The binder covers a mostly helical face of a plasmid stabilization protein, along with a little of the neighboring strands. Leucine, alanine, valine and phenylalanine make much of this surface nonpolar, with acidic and basic side chains close by.

Target sequence: MTLPVEFSGAAEIDLEAIADYIGQGNPKRALSFTRELVARCKRIAIQPRAFPLRDEFGSGIGAAVHSSYLILYAERNDRLVIERIAQGARDLDGLNR

The starting design is a 66-residue minibinder with three helices, of which helices 2 and 3 lie against the target.

Starting sequence: MNQYERDILKSGQAIADNLEDALELYEGILEDYVEKSSPDLSENEKYYIILKLVLKFIKIYNRMKQ

In silico complex, binder last:
């Protein structure tokens, strides 16, 4: 059974910013990226424990890679909550600080 | 949001069980709409319009699920 997917307010902002950034130069790719990201979130929700937990971001926080981005998520109230969408290792350092 | 956008959103939500399925249906409807309403736009301009509407759809869908 697939958990319902919810985006946190911060993750909504992250998605919009990434899609807008890509879309300034390549709107078709930004659209395909957005679709791919949504599909990736569904795959996480099917098997949320198939991906490693990253305790450095908080108890119960999982991480999955898509393209050059890292999707941070947690199971909350029988939902998969997407907490953040960060670009690469650089953004991981910013999130830790 | 105009009534056309509301009708499209309701149709996607009524058919789909999750955001991915709803987005697939919505994007197909948007592509058809943009081709009919703005045939003279470049490919990039058409996809930019579709992108902005998709992002708005995701935000609305997400809030309706919360």

All structures and outcomes here are computed, so statements about binding describe the quality of a predicted interface and have not been tested by experiment. Each variant is made from the best design so far, called the template, and mutations are always in the binder.

## Smaller side chains and a proline

What does E20D/E27D/E43P/I50V do to the starting design? Predicted affinity decreases, and the template stays. Both aspartates keep their salt bridges, to the target's K42 and R35, but position 20 loses target A39 and position 27 loses target L31. Binder V50 still touches L31, while P43 gives up only a glancing contact. Elsewhere, the binder's N18, Y47 and K65 also lose contacts, so the cost cannot be traced to one mutation.

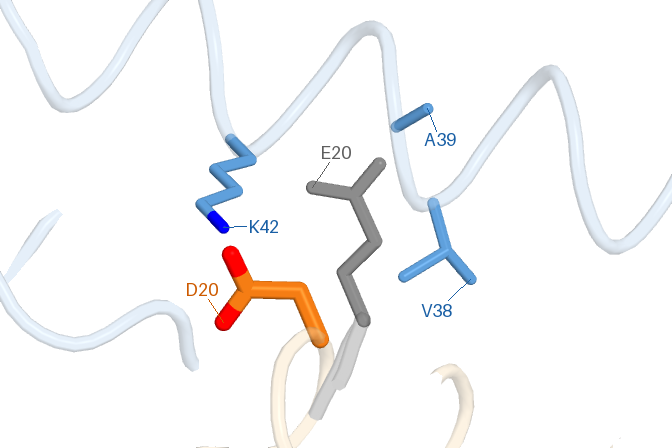
E20D beside V38, A39 and K42, with the old side chain gray, the new one orange and these target residues blue. The close-ups each come from a single predicted structure, whose polar contacts are dashed; the description keeps to bonds found in a majority of the models.

## Along helix 3

How does Y47L/K59E/Q66E fare? It is a poorer predicted binder and is set aside. Leucine at 47 reaches the target's P27 and K28 but misses L31, and position 66 lets go of target E6. Binder K59 had a salt bridge with target E16, whereas E59 sits near the like charge of target E12. Repulsion from this acidic patch plausibly contributes.

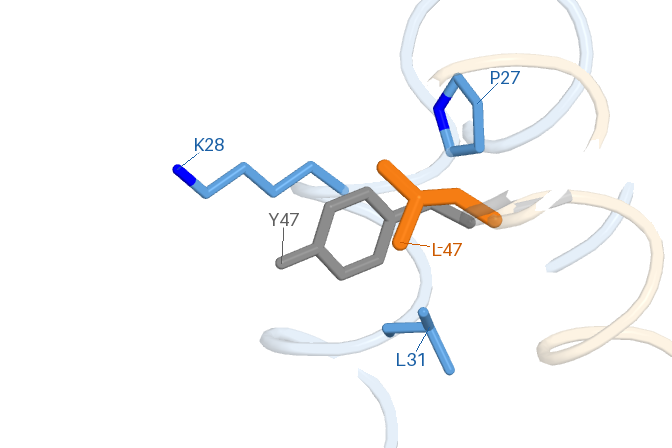
Y47L with the target's P27, K28 and L31.

## Positions 14 and 57

Does the added bulk of A14V/F57Y matter? Predicted affinity is essentially unchanged, so the template is kept. Neither position has a lasting contact with the target before or after, which probably explains the indifference.

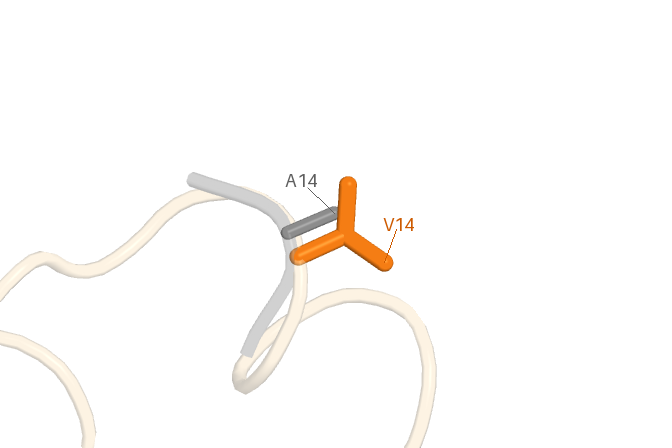
A14V, with no target residue near enough to draw.

## Early in helix 3

What follows from N44A/I50L? The pair is computed to be unfavorable and is dropped. Binder N44 rests against target P27, which the shorter alanine only grazes. Leucine at 50 meets target L31 as isoleucine did, and binder Q66 loses target E6. Thinner coverage of P27 or the altered branching at 50 could be responsible.

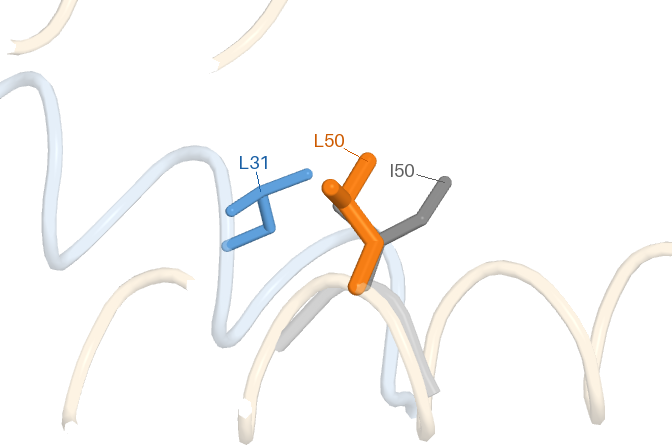
I50L next to the target's L31.

## Two glutamates of helix 2

What happens when A14V/E20K/E27S replaces two salt-bridging residues? Predicted affinity increases, and this variant becomes the template. Binder K20 cannot pair with target K42, but it lies against that residue and A39, and adds V38. Binder S27 only brushes target R35, which now pairs with the binder's E24, and V14 still makes no steady contact. The two original salt bridges thus appear dispensable, and the long lysine side chain may be useful for packing.

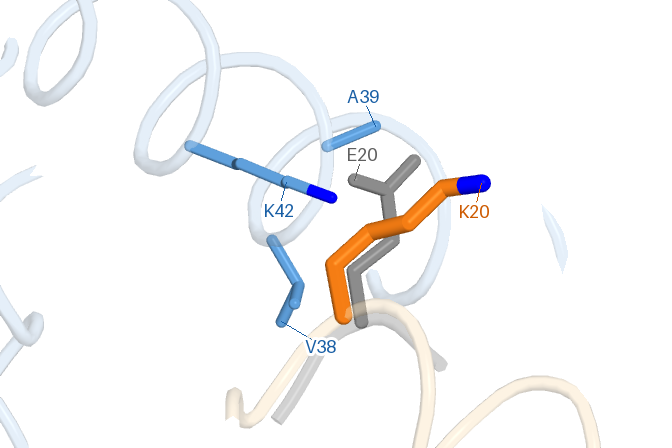
E20K alongside the target's V38, A39 and K42.

## Positions 27 and 65

Which way does S27D/K65S move the prediction? It is expected to reduce affinity, so neither mutation is kept. Binder D27 forms a salt bridge with target R35, but binder E24 loses its own, making this an exchange. The backbone of S65 hydrogen-bonds to target R79, where the template's K65 has no steady contact. Helix 3 also gains some packing, so the contacts do not explain the decline.

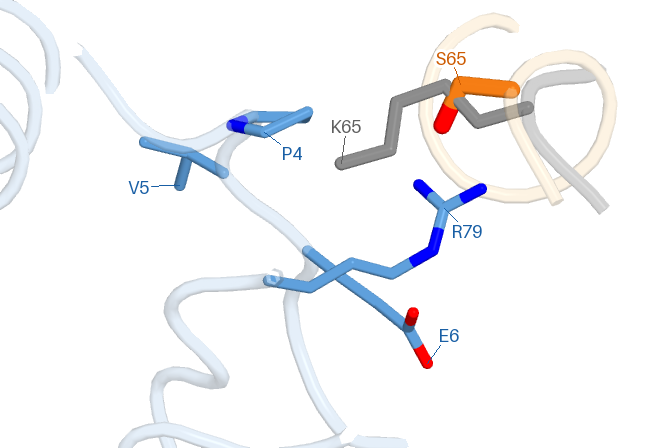
K65S near the target's P4, V5, E6 and R79.

## Two lysines

What about K10L/K65N, at two lysines with no steady hold on the target? This is a better predicted binder and takes over as the template. L10 in helix 1 stays out of contact, while N65, at the end of helix 3, hydrogen-bonds through its backbone to target R79. That bond may help, but serine made it too in a poorer variant, so it is an incomplete explanation.

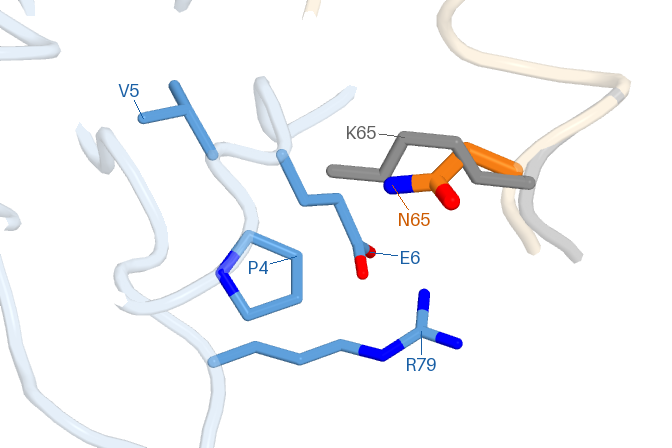
K65N with the target's P4, V5, E6 and R79.

## A loop residue and helix 3

How does A16G/F57Y/N65K compare? Predicted affinity decreases sharply, and the template stands. The contacts reveal little: positions 16 and 57 remain off the target, K65 keeps the backbone bond to target R79, and binder K20 loses target V38. F57Y was tolerated earlier, so one possibility is that glycine loosens the loop between helices 1 and 2, though no variant tests it alone.

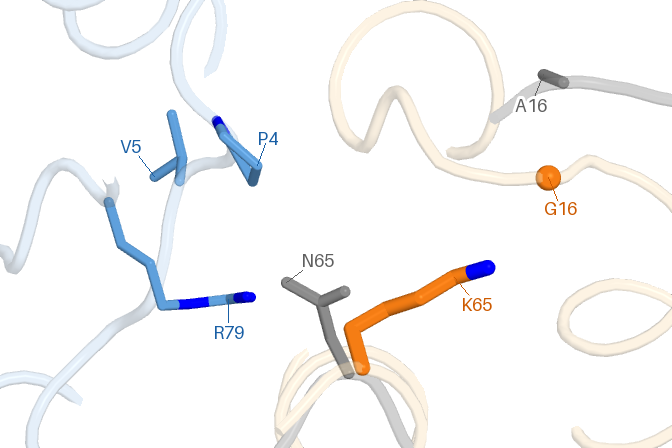
N65K and A16G, shown with the target's P4, V5 and R79.

## The start of helix 2

What is the effect of L19A/D21L/E24K? It is predicted to impair binding severely and is discarded. In the template, L19 lies against the target's F7 and V38, while D21 and E24 pair with the target's K42 and R35. The variant cannot be placed reliably on the target, so its contacts are unknown. Removing two acids and adding a lysine opposite basic residues may be part of the cause.

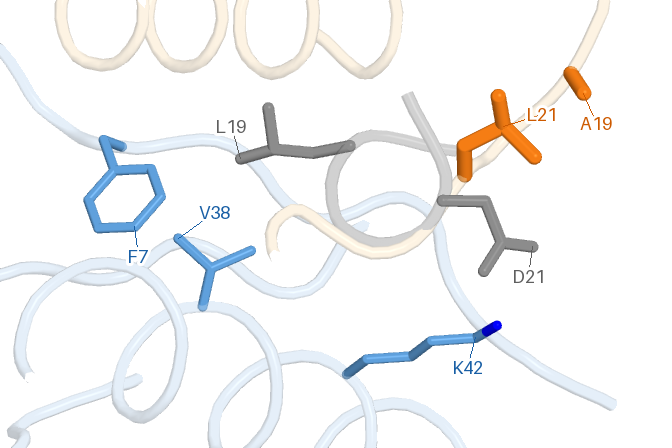
L19A and D21L laid onto the template's pose, with the target's F7, V38 and K42.

## Charges across the binder

Where does L19E/E31K/L41D/N65K lead? Predicted affinity increases greatly, and all four mutations enter the template. Position 19 gives up the target's F7 and V38, binder position 31 loses a salt bridge with target R35, and position 41 stays out of contact. K65 retains the backbone bond to target R79 and adds a hydrogen bond to the backbone of target V5.

The wider change is that helix 1 takes over from helix 2. Binder K20 leaves the surface, while binder D7 pairs with target R35 and the previously idle L10 and V14 settle against that arginine. This rearrangement may underlie the gain, but no single mutation can be credited.

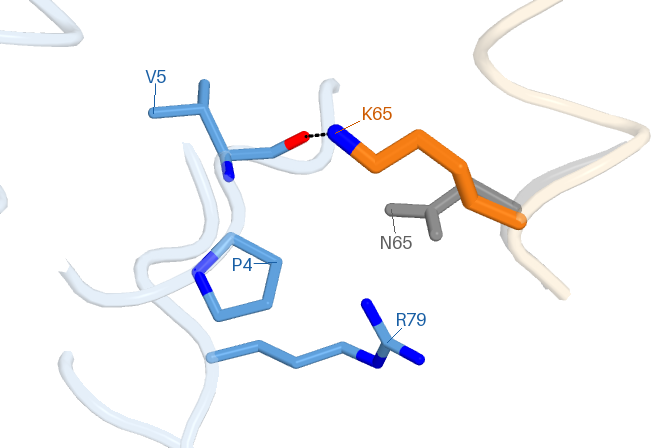
N65K beside the target's P4, V5 and R79.

## Lysines on helix 3

Do the neutral side chains of K59Q/K65A change anything? They are computed to be strongly unfavorable, and both lysines stay. Q59 still touches target E12 but lacks the salt bridge to target E16. A65 keeps the backbone bond to target R79, yet a methyl group cannot hydrogen-bond to target V5. Both lost interactions use a lysine's amino group, suggesting that at least one of them matters.

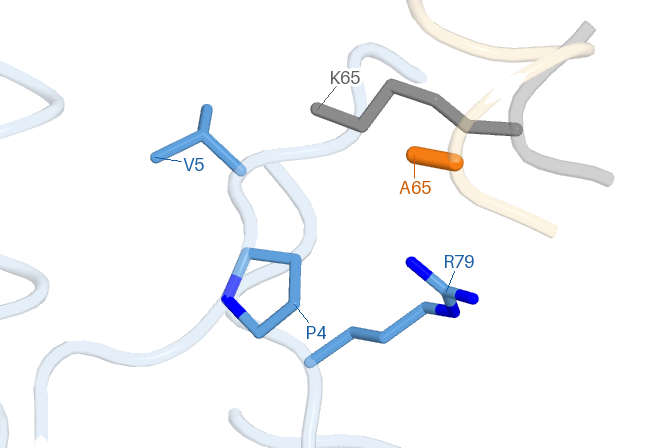
K65A near the target's P4, V5 and R79.

## Two rings and a methionine

How does the template respond to Q3Y/D17M/L51F? The result is a far poorer predicted binder, with no dependable pose, and it is not kept. In the template, Q3 only skims target K28, D17 pairs with target K42, and L51 nestles among the target's A19, A30 and L31. Methionine cannot make the salt bridge, and phenylalanine may be too large for the leucine's place.

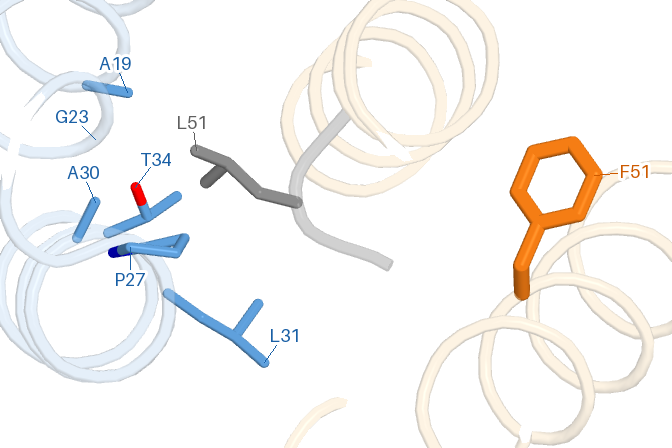
L51F overlaid on the template's pose, among the target's A19, G23, P27, A30, L31 and T34.

## Positions 34 and 44

What do the new charges of V34K/N44D bring? The pair is computed to be about neutral, leaving the template as it is. Binder position 34 is out of contact either way. Aspartate at 44 leans on target P27 just as asparagine does, so shape may count for more than charge here.

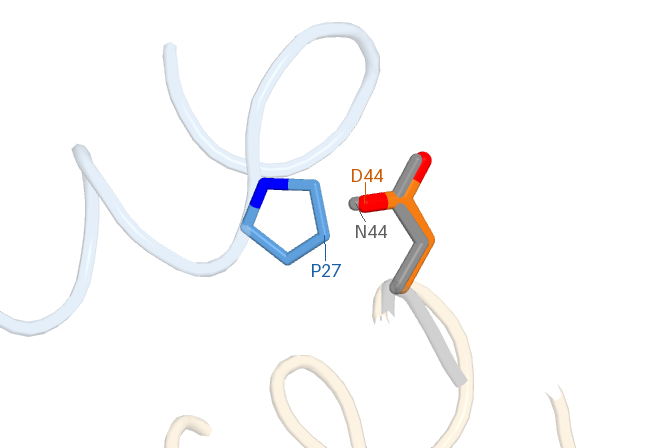
N44D against the target's P27.

## Both ends of helix 3

What comes of Y47I/K65D? It is expected to reduce affinity greatly, and the template is retained. Binder Y47 spreads over the target's P27, K28 and L31, an area isoleucine is unlikely to span. An aspartate side chain at 65 cannot donate lysine's hydrogen bond to the backbone of target V5. Either loss could matter, but the modelled complex is too uncertain to show new contacts.

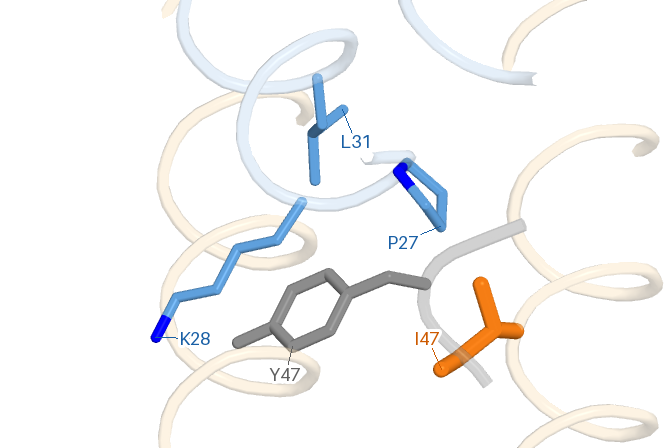
Y47I laid onto the template's pose, with the target's P27, K28 and L31.

## Larger side chains

How does V14Y/I15R/L51W/Q66H affect the interface? Predicted affinity falls steeply, no trustworthy pose emerges, and the variant is dropped. The template's V14 fits against the target's R35, V38 and A39, and the backbones of V14 and I15 both bond to target K42. Binder Q66 hardly meets the target. Crowding by large rings at the well-packed positions 14 and 51 is a reasonable guess.

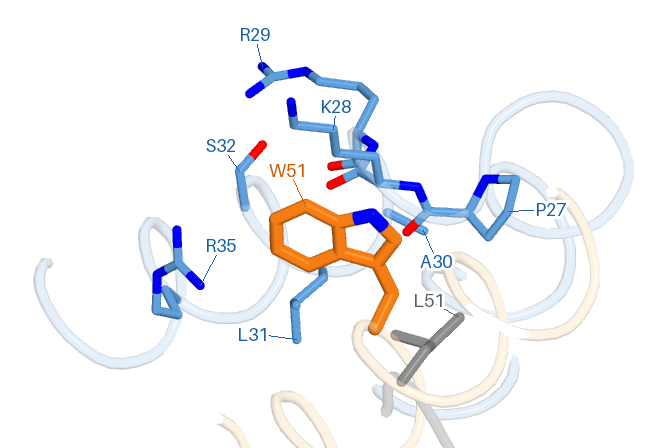
L51W placed on the template's pose, near the target's P27, K28, A30, L31 and R35.

## Trading polar and nonpolar

What if V14N/N62I makes one site polar and another nonpolar? The combination is computed to be highly unfavorable and is not adopted. Binder N62 touches target F7 and hydrogen-bonds to both its backbone and target E12, bonds that an isoleucine side chain cannot form. Asparagine at 14 would put an amide against the target's nonpolar V38 and A39. Both explanations are inferences, since the variant has no reliable placement.

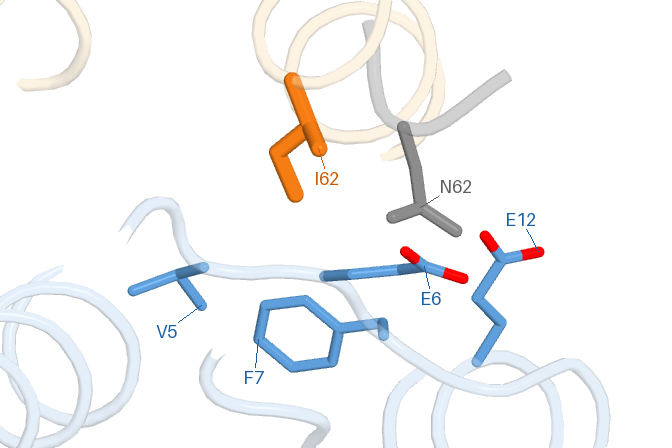
N62I with the target's V5, E6, F7 and E12.

## Position 15 and the middle of helix 3

How does I15V/Y47E/I50V/K52Y turn out? It is a much poorer predicted binder with an unresolved pose, so the template holds. Tyrosine cannot replace the salt bridges from binder K52 to the target's E16 and D20, and glutamate at 47 removes the ring covering target P27. These look more disruptive than trimming binder I15, which bonds through its backbone, or I50, which touches target L31, but the effects are not separated.

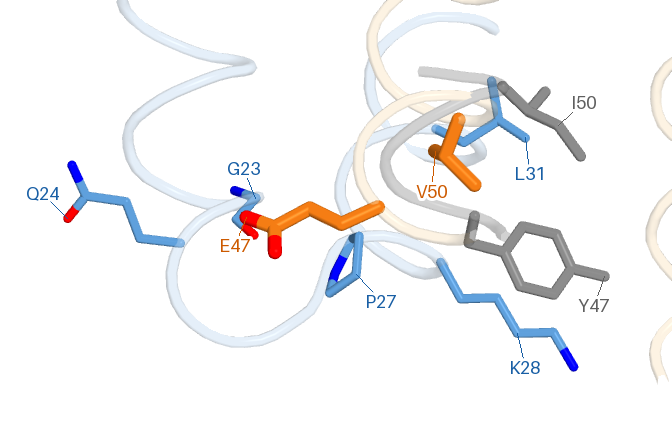
Y47E and I50V overlaid on the template's pose, with the target's G23, Q24, P27, K28 and L31.

## Around the end of helix 1

What does I15T/D17E do? It is predicted to impair binding greatly and is set aside. In the template, target K42 is held by the backbones of binder residues 14 to 16 and by a salt bridge from D17. Glutamate keeps the charge but adds length, and threonine is smaller and more polar than isoleucine. Either might distort this arrangement, though there is no credible pose to confirm it.

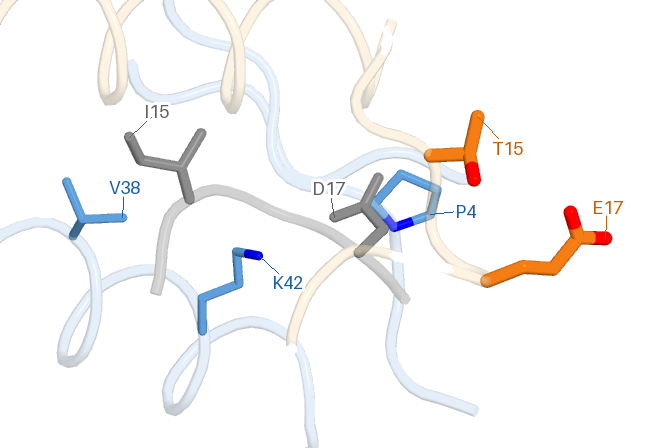
I15T and D17E laid onto the template's pose, with the target's P4, V38 and K42.

## Positions 3, 17, 47 and 52

How does Q3M/D17S/Y47E/K52T compare with the template? Predicted affinity decreases markedly, and the variant, whose placement is uncertain, is not carried forward. Binder Q3 has little contact to lose. Serine and threonine, however, cannot supply the charges that pair D17 with target K42 and K52 with the target's E16 and D20, and the ring at 47 is gone again. The losses may well add up.

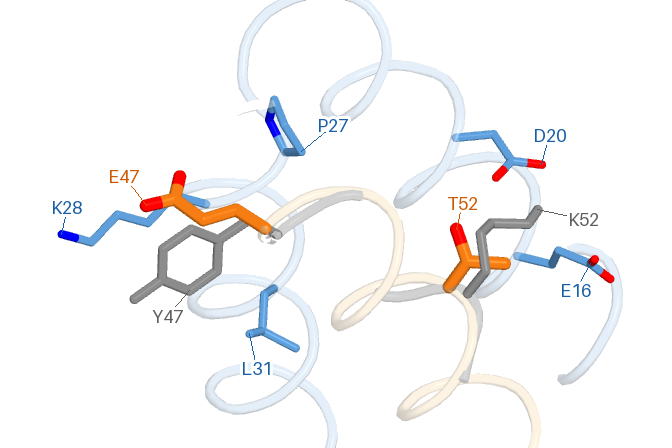
Y47E and K52T placed on the template's pose, with the target's E16, D20, P27, K28 and L31.

## What the target wants

The best design is the template formed by L19E/E31K/L41D/N65K, a far better predicted binder than the start, with a confidently modelled interface. In all it carries K10L/A14V/L19E/E20K/E27S/E31K/L41D, position 65 having returned to lysine.

Final sequence: MNQYERDILLSGQVIADNEKDALELYSGILKDYVEKSSPDDSENEKYYIILKLVLKFIKIYNRMKQ

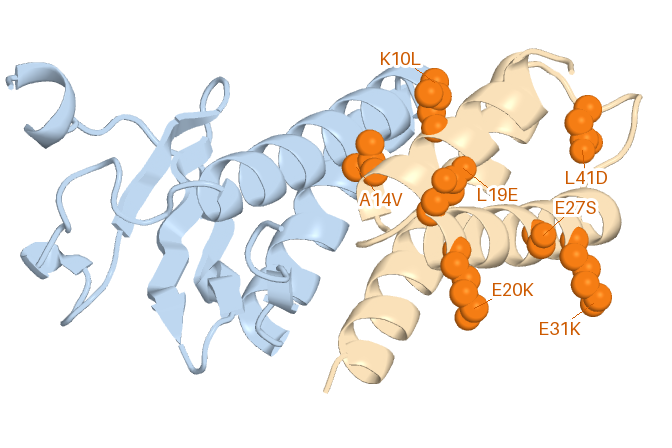
The final complex, with the target pale blue, the binder pale orange and the side chains that differ from the start as orange spheres.

The predictions favor a helix 3 with a fitted nonpolar face. Binder Y47 lays a ring over the target's P27, K28 and L31, helped at P27 by N44 and Y48. The aliphatic I50, L51, V54, L55 and I58 cover the target's L31, A30, A19, L15 and F7. Polar partners complete the helix: lysines at 52 and 59 for the target's E16 and D20, asparagine at 62 for target E12 and the F7 backbone, and lysine at 65 for the backbone of target V5.

On the target's basic side, they favor helix 1 and the loop after it. Binder D7 and the nonpolar L10 and V14 engage target R35, while D17 and the backbone of residues 14 to 16 hold target K42. The original helix 2 contacts appear replaceable.

Because mutations came in groups, the cautions for individual positions are inferences. The predictions argue against large rings at 14 or 51, losing the ring at 47, removing the positive charge at 52 or 59, and giving up side-chain hydrogen bonds at 62 or 65. They also disfavor changes at binder residues 15 to 17, even ones that preserve the charge.